User: How does this starting minibinder sit on its target, hydroxysteroid dehydrogenase-like protein 2?

Target: MLPGIRMKRNGKKVALVVGGSRGIGRQIAIDLAKSDYYVVVVAKTTSDAYKTDPFPPDPNSSQSTINTVVREIKEAGDDALALPVDVRDPASVANIVDETVRQLGSLDVLVYNSGAIWWASVEDTPMKRFQLMQRVNLEGLYGSIQAAFPHWKRQGWNARIVVVSPPIYSRFFRGKTAYAVGKVGMSVLTKGLAMDFVRQGRTDMAITSIWPASAIESAATRKHRDPSVQQDLRRPTIFSDAILAMLKAPPGEVNGLIDTDEDFLRKRDVTDFSKYSVVPGSTPRRIMPAEFPKLEVAEQDDEGQRMDSTKLTKSKL

Starting design: GLDISEYSYPELFDLLDTLMDFVDSPGAEKHPSFKKFKKEVEQIQKFLEENVTEEEKINSFNS

Computed backbone of the complex, before any changes:
Amino acid sequence: MLPGIRMKRNGKKVALVVGGSRGIGRQIAIDLAKSDYYVVVVAKTTSDAYKTDPFPPDPNSSQSTINTVVREIKEAGDDALALPVDVRDPASVANIVDETVRQLGSLDVLVYNSGAIWWASVEDTPMKRFQLMQRVNLEGLYGSIQAAFPHWKRQGWNARIVVVSPPIYSRFFRGKTAYAVGKVGMSVLTKGLAMDFVRQGRTDMAITSIWPASAIESAATRKHRDPSVQQDLRRPTIFSDAILAMLKAPPGEVNGLIDTDEDFLRKRDVTDFSKYSVVPGSTPRRIMPAEFPKLEVAEQDDEGQRMDSTKLTKSKL
Amino acid sequence: GLDISEYSYPELFDLLDTLMDFVDSPGAEKHPSFKKFKKEVEQIQKFLEENVTEEEKINSFNS
């Protein structure tokens, strides 16, 4: 760390929000900043935020960029900066991680919210569409985490990773398998990396997946003329509130957890969700199953003694 | 029914995601709007496939 760089964060923990320019990602960035984080907002699209009129822009339009989100945060009296990233490019991902630490001195929270979506059968999903989804959803997450590891090592392995990825259950796969492969793969990464942290004694690290239990309001849903759409929407603050609750929990309680916003808040004794209803007095329909499949199986007796491909040269025949 | 011209491309992707969640939810087939939403999903997907270039689709994600 060079002299003078640490002063930019004003003594705050540093949160990097990947995919923070619109919708839920924007709300996460704003609410983290309100909760005393220095927020780095990253996505591909940039703008001159001071030429945006009206301000703030519609949070789901192309007018909402990393720059307008940073302006919203700063005008609220909070701390943020913007860095452009193309999550399909590992060098671009490594650069914004390294630049975050160079400017602010640490990386304490990584939130990965970037996503590409297309719902079609395996037969009808073009390879280019499939590849795009894997690059954005899976490779971008993997590359972000990998780029952060040298910094977390220097920091003493005390950081949180929040992954926007779904619970693993069969109905998620139906009709959108190409999309589901990448999104479920992100949740597999959460489980596997959490187990690595435990095996390595890195008990101050946690990786957690979060998904909405009910549909969350967007500009698009607000335009929809069917009143039943409105009755079933929650404000995006339920999602950011759940993330903040996960970040306040001890690492051991959330490491490897895959949960919904609502279910986690209920575990933290929230019982009244009425403030999250877009329509006052409505009870938004739950879109997630009430329960999810149990994933854990007993480990084999030789667990932890298995070969590591990077250590094959130590083997003698 | 759905007037696609009222929506930007990013809004259509967001609306698609929301409508698919509704259609895919427990007990969705008993909801009065189920068939309507299923048809709207098909209309949005067809429109996006026919009218939006790969570069425009990429720029609509991840922004």
């Amino acid at each position: 760390m060079l002299p003078g760089i640490r002063m930019k964060r004003n003594g705050k923990k540093v949160a990097l929000v990947v995919g923070g320019s619109r919708g839920i990602g924007r709300q996460i960035a704003i609410d983290l900043a309100k909760s005393d984080y220095y927020v780095v907002v990253v996505a591909k699209t940039t703008s001159d935020a001071y030429k945006t009129d009206p301000f703030p822009p519609d949070p789901n339009s192309s007018q909402s960029t990393i720059n307008t989100v940073v302006r919203e945060i700063k005008e609220a009296g909070d701390d943020a900066l913007a860095l452009p990233v193309d999550v399909r490019d590992p060098a671009s991902v490594a650069n914004i991680v390294d630049e975050t630490v160079r400017q602010l001195g640490s990386l304490d929270v990584l939130v990965y919210n970037s996503g590409a979506i297309w719902w079609a059968s395996v037969e009808d999903t073009p390879m280019k569409r499939f590849q795009l989804m894997q690059r954005v959803n899976l490779e971008g997450l993997y590359g972000s985490i990998q780029a952060a590891f040298p910094h977390w090592k220097r920091q003493g392995w005390n950081a949180r990773i929040v992954v926007v990825s779904p619970p693993i259950y069969s109905r998620f796969f139906r009709g959108k398998t190409a999309y589901a492969v990448g999104k479920v793969g992100m949740s597999v990464l959460t489980k596997g990396l959490a187990m690595d942290f435990v095996r390595q004694g890195r008990t101050d690290m946690a990786i957690t997946s979060i998904w909405p239990a009910s549909a969350i309001e967007s500009a698009a849903t607000r335009k929809h003329r069917d009143p039943s759409v409105q009755q079933d929407l929650r404000r995006p603050t339920i999602f950011s509130d759940a993330i903040l609750a996960m970040l306040k929990a001890p690492p051991g309680e959330v490491n490897g957890l895959i949960d919904t916003d609502e279910d986690f808040l209920r575990k933290r004794d929230v019982t009244d969700f009425s403030k999250y209803s877009v329509v006052p007095g409505s009870t938004p329909r739950r879109i997630m199953p009430a329960e999810f499949p149990k994933l854990e199986v007993a480990e084999q007796d030789d667990e932890g003694q298995r070969m590591d491909s990077t250590k094959l040269t130590k083997s003698k025949l | 029914g759905l007037d696609i011209s009222e929506y930007s491309y990013p809004e259509l992707f967001d609306l698609l995601d929301t409508l698919m969640d509704f259609v895919d939810s427990p007990g969705a087939e008993k909801h009065p709007s189920f068939k309507k939403f299923k048809k709207e999903v098909e209309q949005i997907q067809k429109f996006l496939e026919e009218n939006v270039t790969e570069e425009e689709k990429i720029n609509s994600f991840n922004s």

Model: All structures and outcomes here come from computation, and none is measured in an experiment. The binder's first helix lies along target Ala220 to His224 and reaches Trp119 and Ile287. The following loop meets target Arg171, Arg285 and Ile287. The second helix touches target Asp226, Val229 and Trp118, and the third rests against target Ala116, Ile117, Arg129 and Leu132. Each trial is compared with the baseline, the best design so far.

User: What does S25A do in trial 1?

Model: Binder Ser25, in the loop after the first helix, rests on target Ile287. The edit is predicted to be helpful and enters the baseline. Alanine keeps the same contact, so the contacts alone do not explain the gain. A methyl group may suit this nonpolar neighbor better than a hydroxyl does.

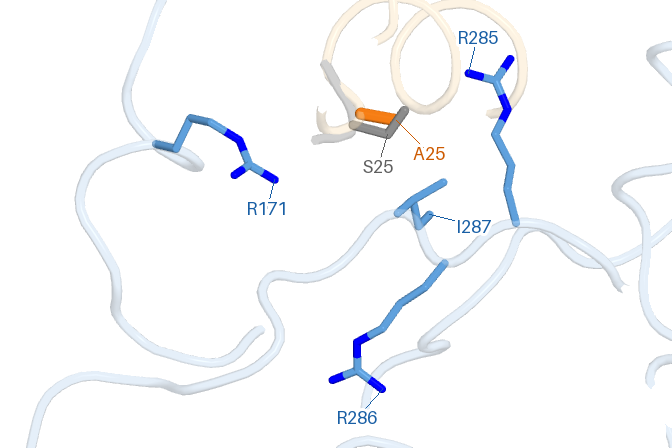
S25A near target Arg171, Arg285 and Ile287, with the old side chain gray, the new one orange and target residues blue. In every panel, a dashed line is a polar contact in that particular model; the description keeps to bonds found in a majority of the models.

User: And A28Q in trial 2?

Model: Binder Ala28, in the same loop, only grazes target Arg285. The variant scores below the baseline. Glutamine forms a hydrogen bond to Arg285, which perhaps fails to repay the cost of ordering a flexible side chain.

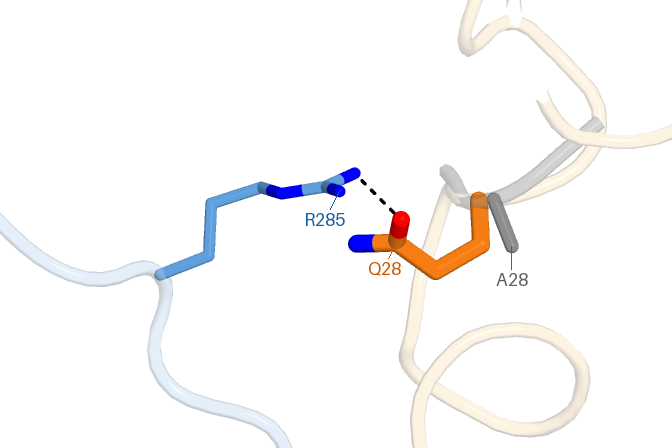
A28Q beside target Arg285.

User: How does trial 3, E54F, fare?

Model: Binder Glu54, in the third helix, has only marginal contact with target Lys128 and Leu132 in this baseline. The edit is predicted to be harmful, so glutamate stays. The ring leans on Lys128, but an acid probably suits this positively charged area better.

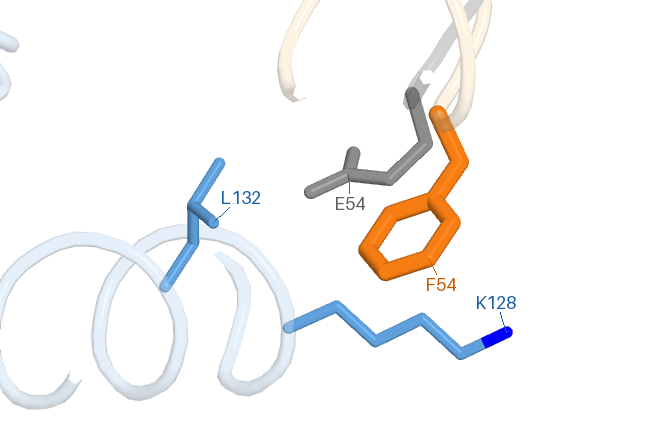
E54F with target Lys128 and Leu132.

User: What about F22K in trial 4?

Model: Binder Phe22, in the first helix, sits against target Ala215, Val229, Asp232 and Arg285. The modelled interface deteriorates sharply. The variant cannot be placed reliably, so its contacts are unknown. Lysine is probably a poor substitute for a broad ring in this partly nonpolar site.

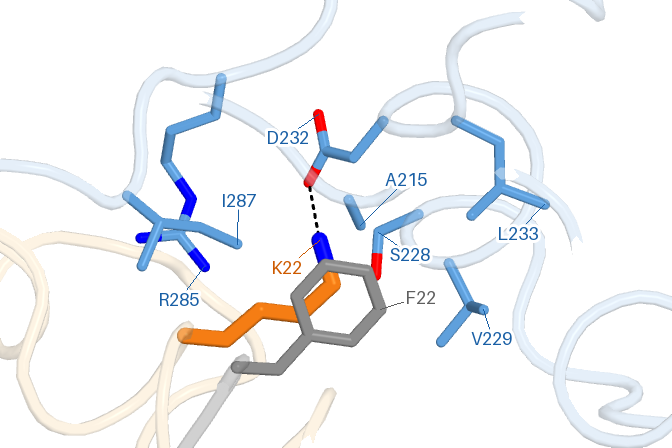
F22K among target Ala215, Val229, Asp232 and Arg285.

User: Trial 5 is E11R. What happens?

Model: Binder Glu11, in the first helix, touches target Ala220 and forms a salt bridge with Lys223, though it also lies near target Asp58. Arginine scores far below the baseline, with no dependable binding arrangement. Reversing the charge plausibly turns attraction to Lys223 into repulsion.

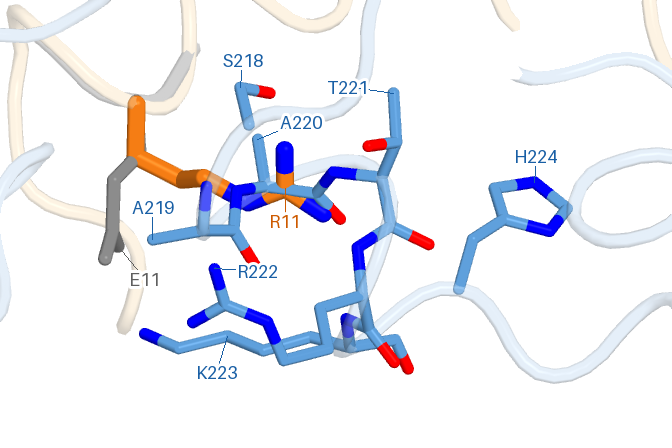
E11R laid onto the earlier design's pose, near target Ala220, Arg222 and Lys223.

User: And L15R in trial 6?

Model: Binder Leu15, a helical turn further on, lies against target His224. The edit is predicted to diminish binding greatly. Again the model gives no trustworthy placement. A long, positive side chain may fit badly where compact leucine sits, especially near target Lys223 and Arg225.

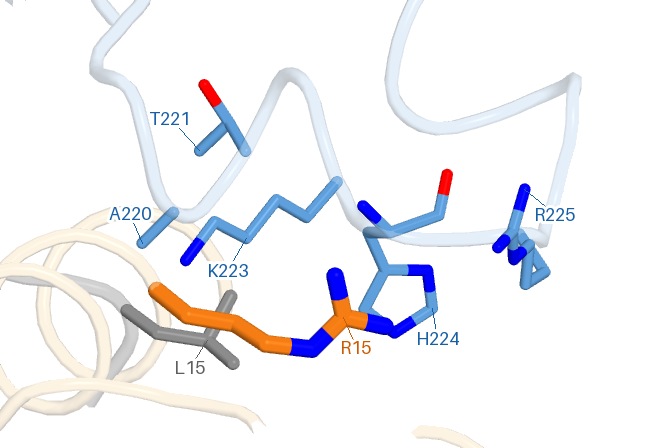
L15R laid onto the earlier design's pose, near target Lys223, His224 and Arg225.

User: What does F22I do in trial 7?

Model: Binder Phe22 still contacts target Ala215, Val229, Asp232 and Arg285. Isoleucine is inferior by the score, so phenylalanine stays. The shorter side chain merely brushes Arg285. It costs less than lysine, suggesting that nonpolar character matters here, along with the ring's reach.

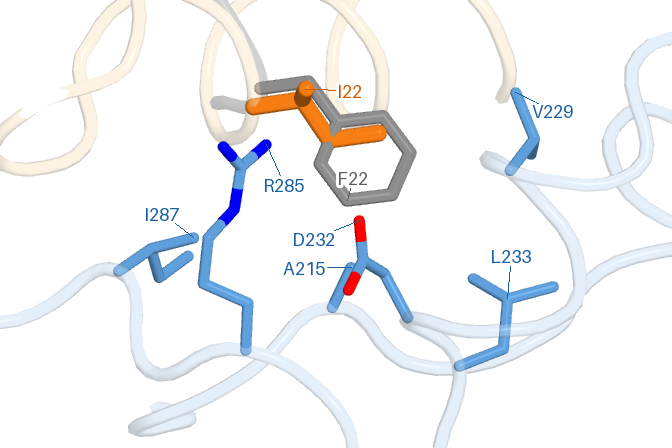
F22I among target Ala215, Val229, Asp232 and Arg285.

User: How about I58Y in trial 8?

Model: Binder Ile58, in the third helix, touches target Arg88 and Leu132. The modelled interface improves, and the edit is carried forward. Tyrosine keeps both contacts and reaches target Lys44, Asp86, Val87 and Val136, with hydrogen bonds to Asp86 and the Val87 backbone. Binder Glu55 also gains a salt bridge to Arg88. The ring likely fills spare room while its hydroxyl finds polar partners.

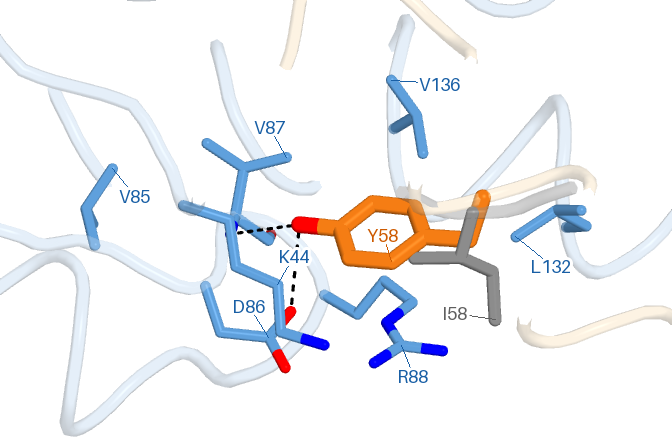
I58Y with target Lys44, Asp86, Val87, Arg88, Leu132 and Val136.

User: What happens with F61Q in trial 9?

Model: Binder Phe61, also in the third helix, covers target Gly115, Ala116, Ile117 and Leu132. The edit is predicted to boost binding and joins the baseline. Glutamine touches Ala116 and forms a hydrogen bond to the Ile117 backbone. Binder Asn62 gains hydrogen bonds to the backbones of target Lys44 and Gly115, and binder Ser63 to that of target Thr45. Removing the ring may let the binder's tail settle against these loops.

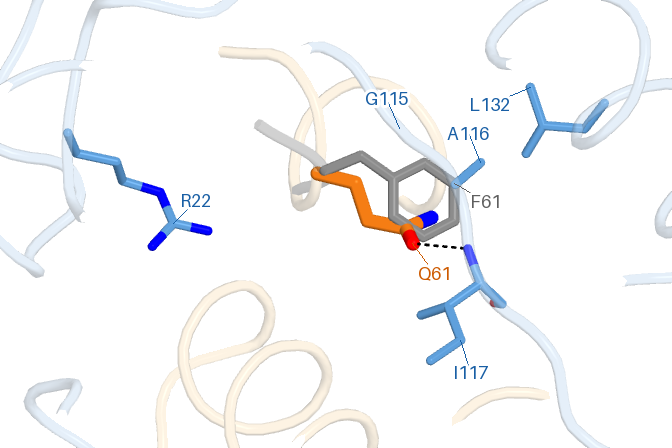
F61Q with target Gly115, Ala116, Ile117 and Leu132.

User: And trial 10, Y58I, now that Gln61 is present?

Model: Binder Tyr58 spans the site between target Lys44 and Val136, with hydrogen bonds to Asp86 and Val87. The reversal is predicted to be very harmful, so tyrosine stays. Isoleucine touches only target Arg88 and Leu132, and among other shifts, binder Asn62 loses its backbone bond to Lys44. Tyrosine probably helps anchor the tail as well as filling its own site.

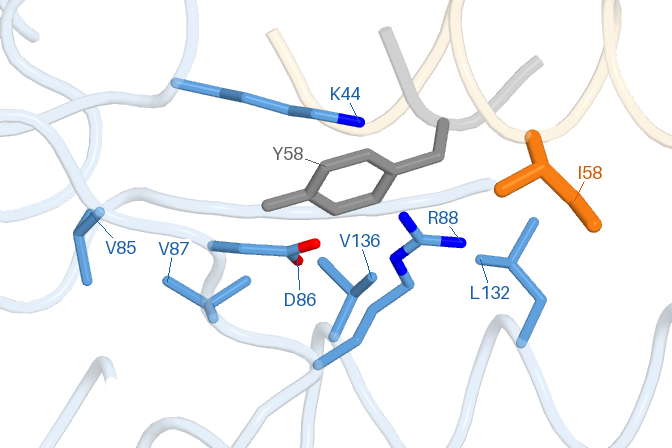
Y58I with target Lys44, Asp86, Val87, Arg88, Leu132 and Val136.

User: How does A28L fare in trial 11?

Model: Binder Ala28 still just skims target Arg285. Leucine scores below the baseline. It finds no lasting partner, and although some contacts appear elsewhere, binder Phe22, Ala25 and Pro26 lose theirs with target Arg285, Arg171 and Met288, respectively. Taken with glutamine, this suggests that the loop prefers a small residue here.

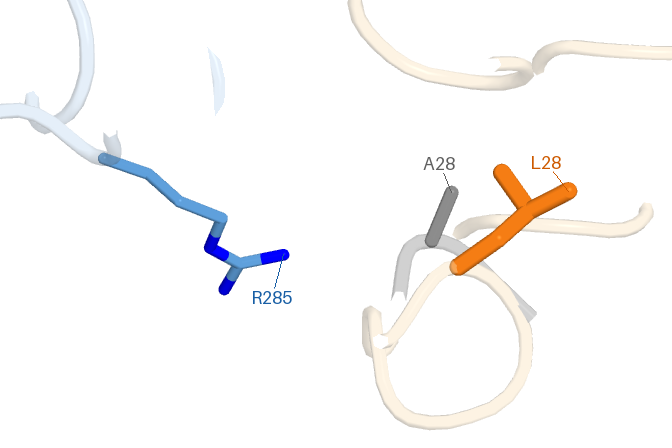
A28L beside target Arg285.

User: What about F37R in trial 12?

Model: Binder Phe37, in the second helix, rests on target Asp226 and Val229. The modelled interface deteriorates. Arginine keeps both contacts, adding a salt bridge to Asp226 and a hydrogen bond to target Ser228. However, binder Ser33 loses its hydrogen bond to Asp226, and binder Lys36 its packing there. Arginine may be competing for an acid that already has partners.

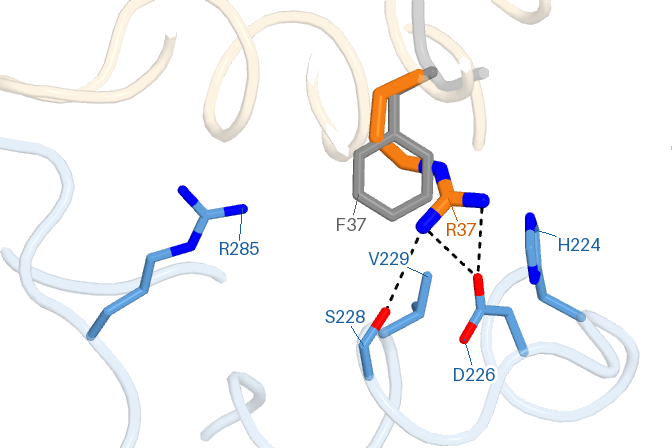
F37R with target Asp226, Ser228 and Val229.

User: Trial 13 is P10D. What follows?

Model: Binder Pro10, early in the first helix, makes faint contact with target Arg22 and Ser62. Aspartate is inferior by the score. It forms a hydrogen bond to the backbone of target Ser62, and binder Ser63 gains one to target Ser21. These gains do not explain the result, though proline's rigidity may help start the helix.

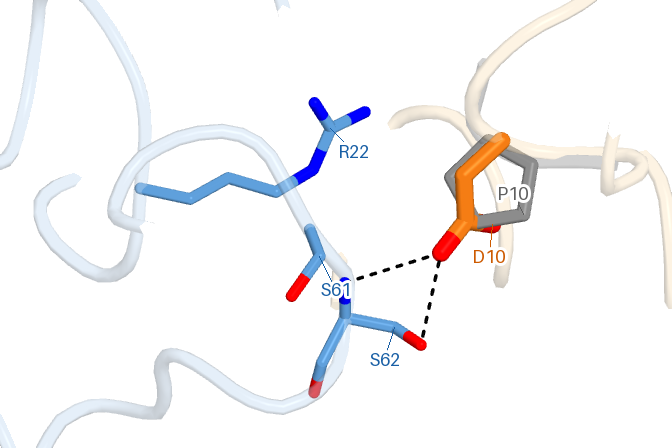
P10D near target Arg22, Ser61 and Ser62.

User: And E11Y in trial 14?

Model: Binder Glu11 now touches target Ala219 and Ala220 and pairs with Lys223. The edit is predicted to diminish binding. Tyrosine contacts all of these plus target Asn60 and Ser61, and forms a hydrogen bond to target Asp58, but the salt bridge is gone. As with arginine, losing the negative charge is the likely cost.

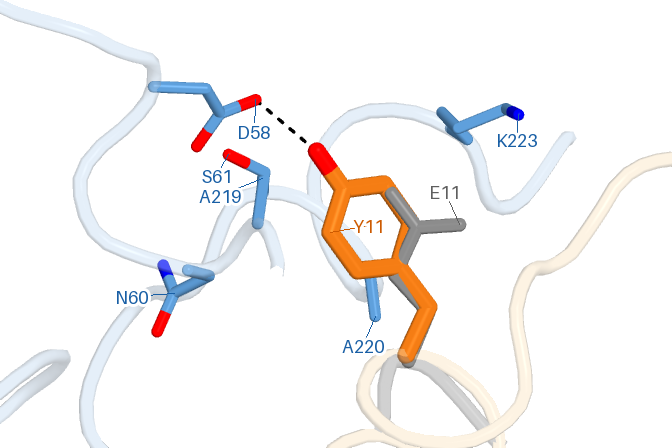
E11Y with target Asp58, Asn60, Ser61, Ala219, Ala220 and Lys223.

User: What does D14N do in trial 15?

Model: Binder Asp14, in the first helix, forms a salt bridge with target Arg22 and touches Ser218. The edit is predicted to be harmful. Asparagine keeps the Ser218 contact but loses the bridge, and the tail's hydrogen bonds shift. Since the two side chains are similar in shape, charge probably makes the difference.

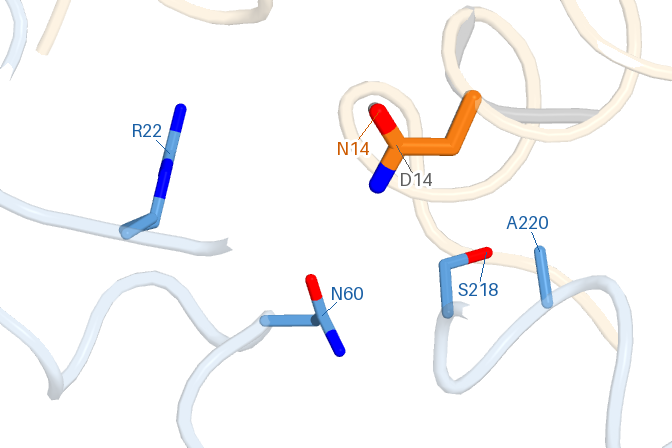
D14N near target Arg22 and Ser218.

User: Which design is best overall?

Model: The one carrying S25A, I58Y and F61Q, which scores far above the start and has a confidently predicted interface.

Final design: GLDISEYSYPELFDLLDTLMDFVDAPGAEKHPSFKKFKKEVEQIQKFLEENVTEEEKYNSQNS

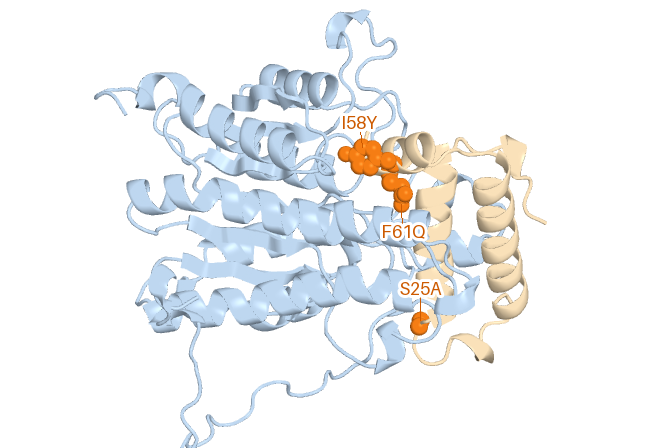
The whole final complex, with the target pale blue, the binder pale orange and the side chains changed by S25A, I58Y and F61Q as orange spheres.

User: What does this target want from a binder?

Model: In the first helix, the predictions favor acids at binder positions 11 and 14, facing target Lys223 and Arg22, with leucine at 15 against target His224. They favor phenylalanine at binder positions 22 and 37, around target Val229, and small alanines at loop positions 25 and 28. In the third helix, they favor glutamate at 54, tyrosine at 58 to reach target Asp86 and Val87, and, alongside that tyrosine, glutamine at 61 to meet the backbone of target Ile117.

They most strongly disfavor positive side chains at binder positions 11, 15 and 22, and giving up Tyr58 once Gln61 is present. Extra hydrogen bonds alone are a poor guide: at binder positions 10, 11, 28 and 37, variants that gain one still score below the baseline.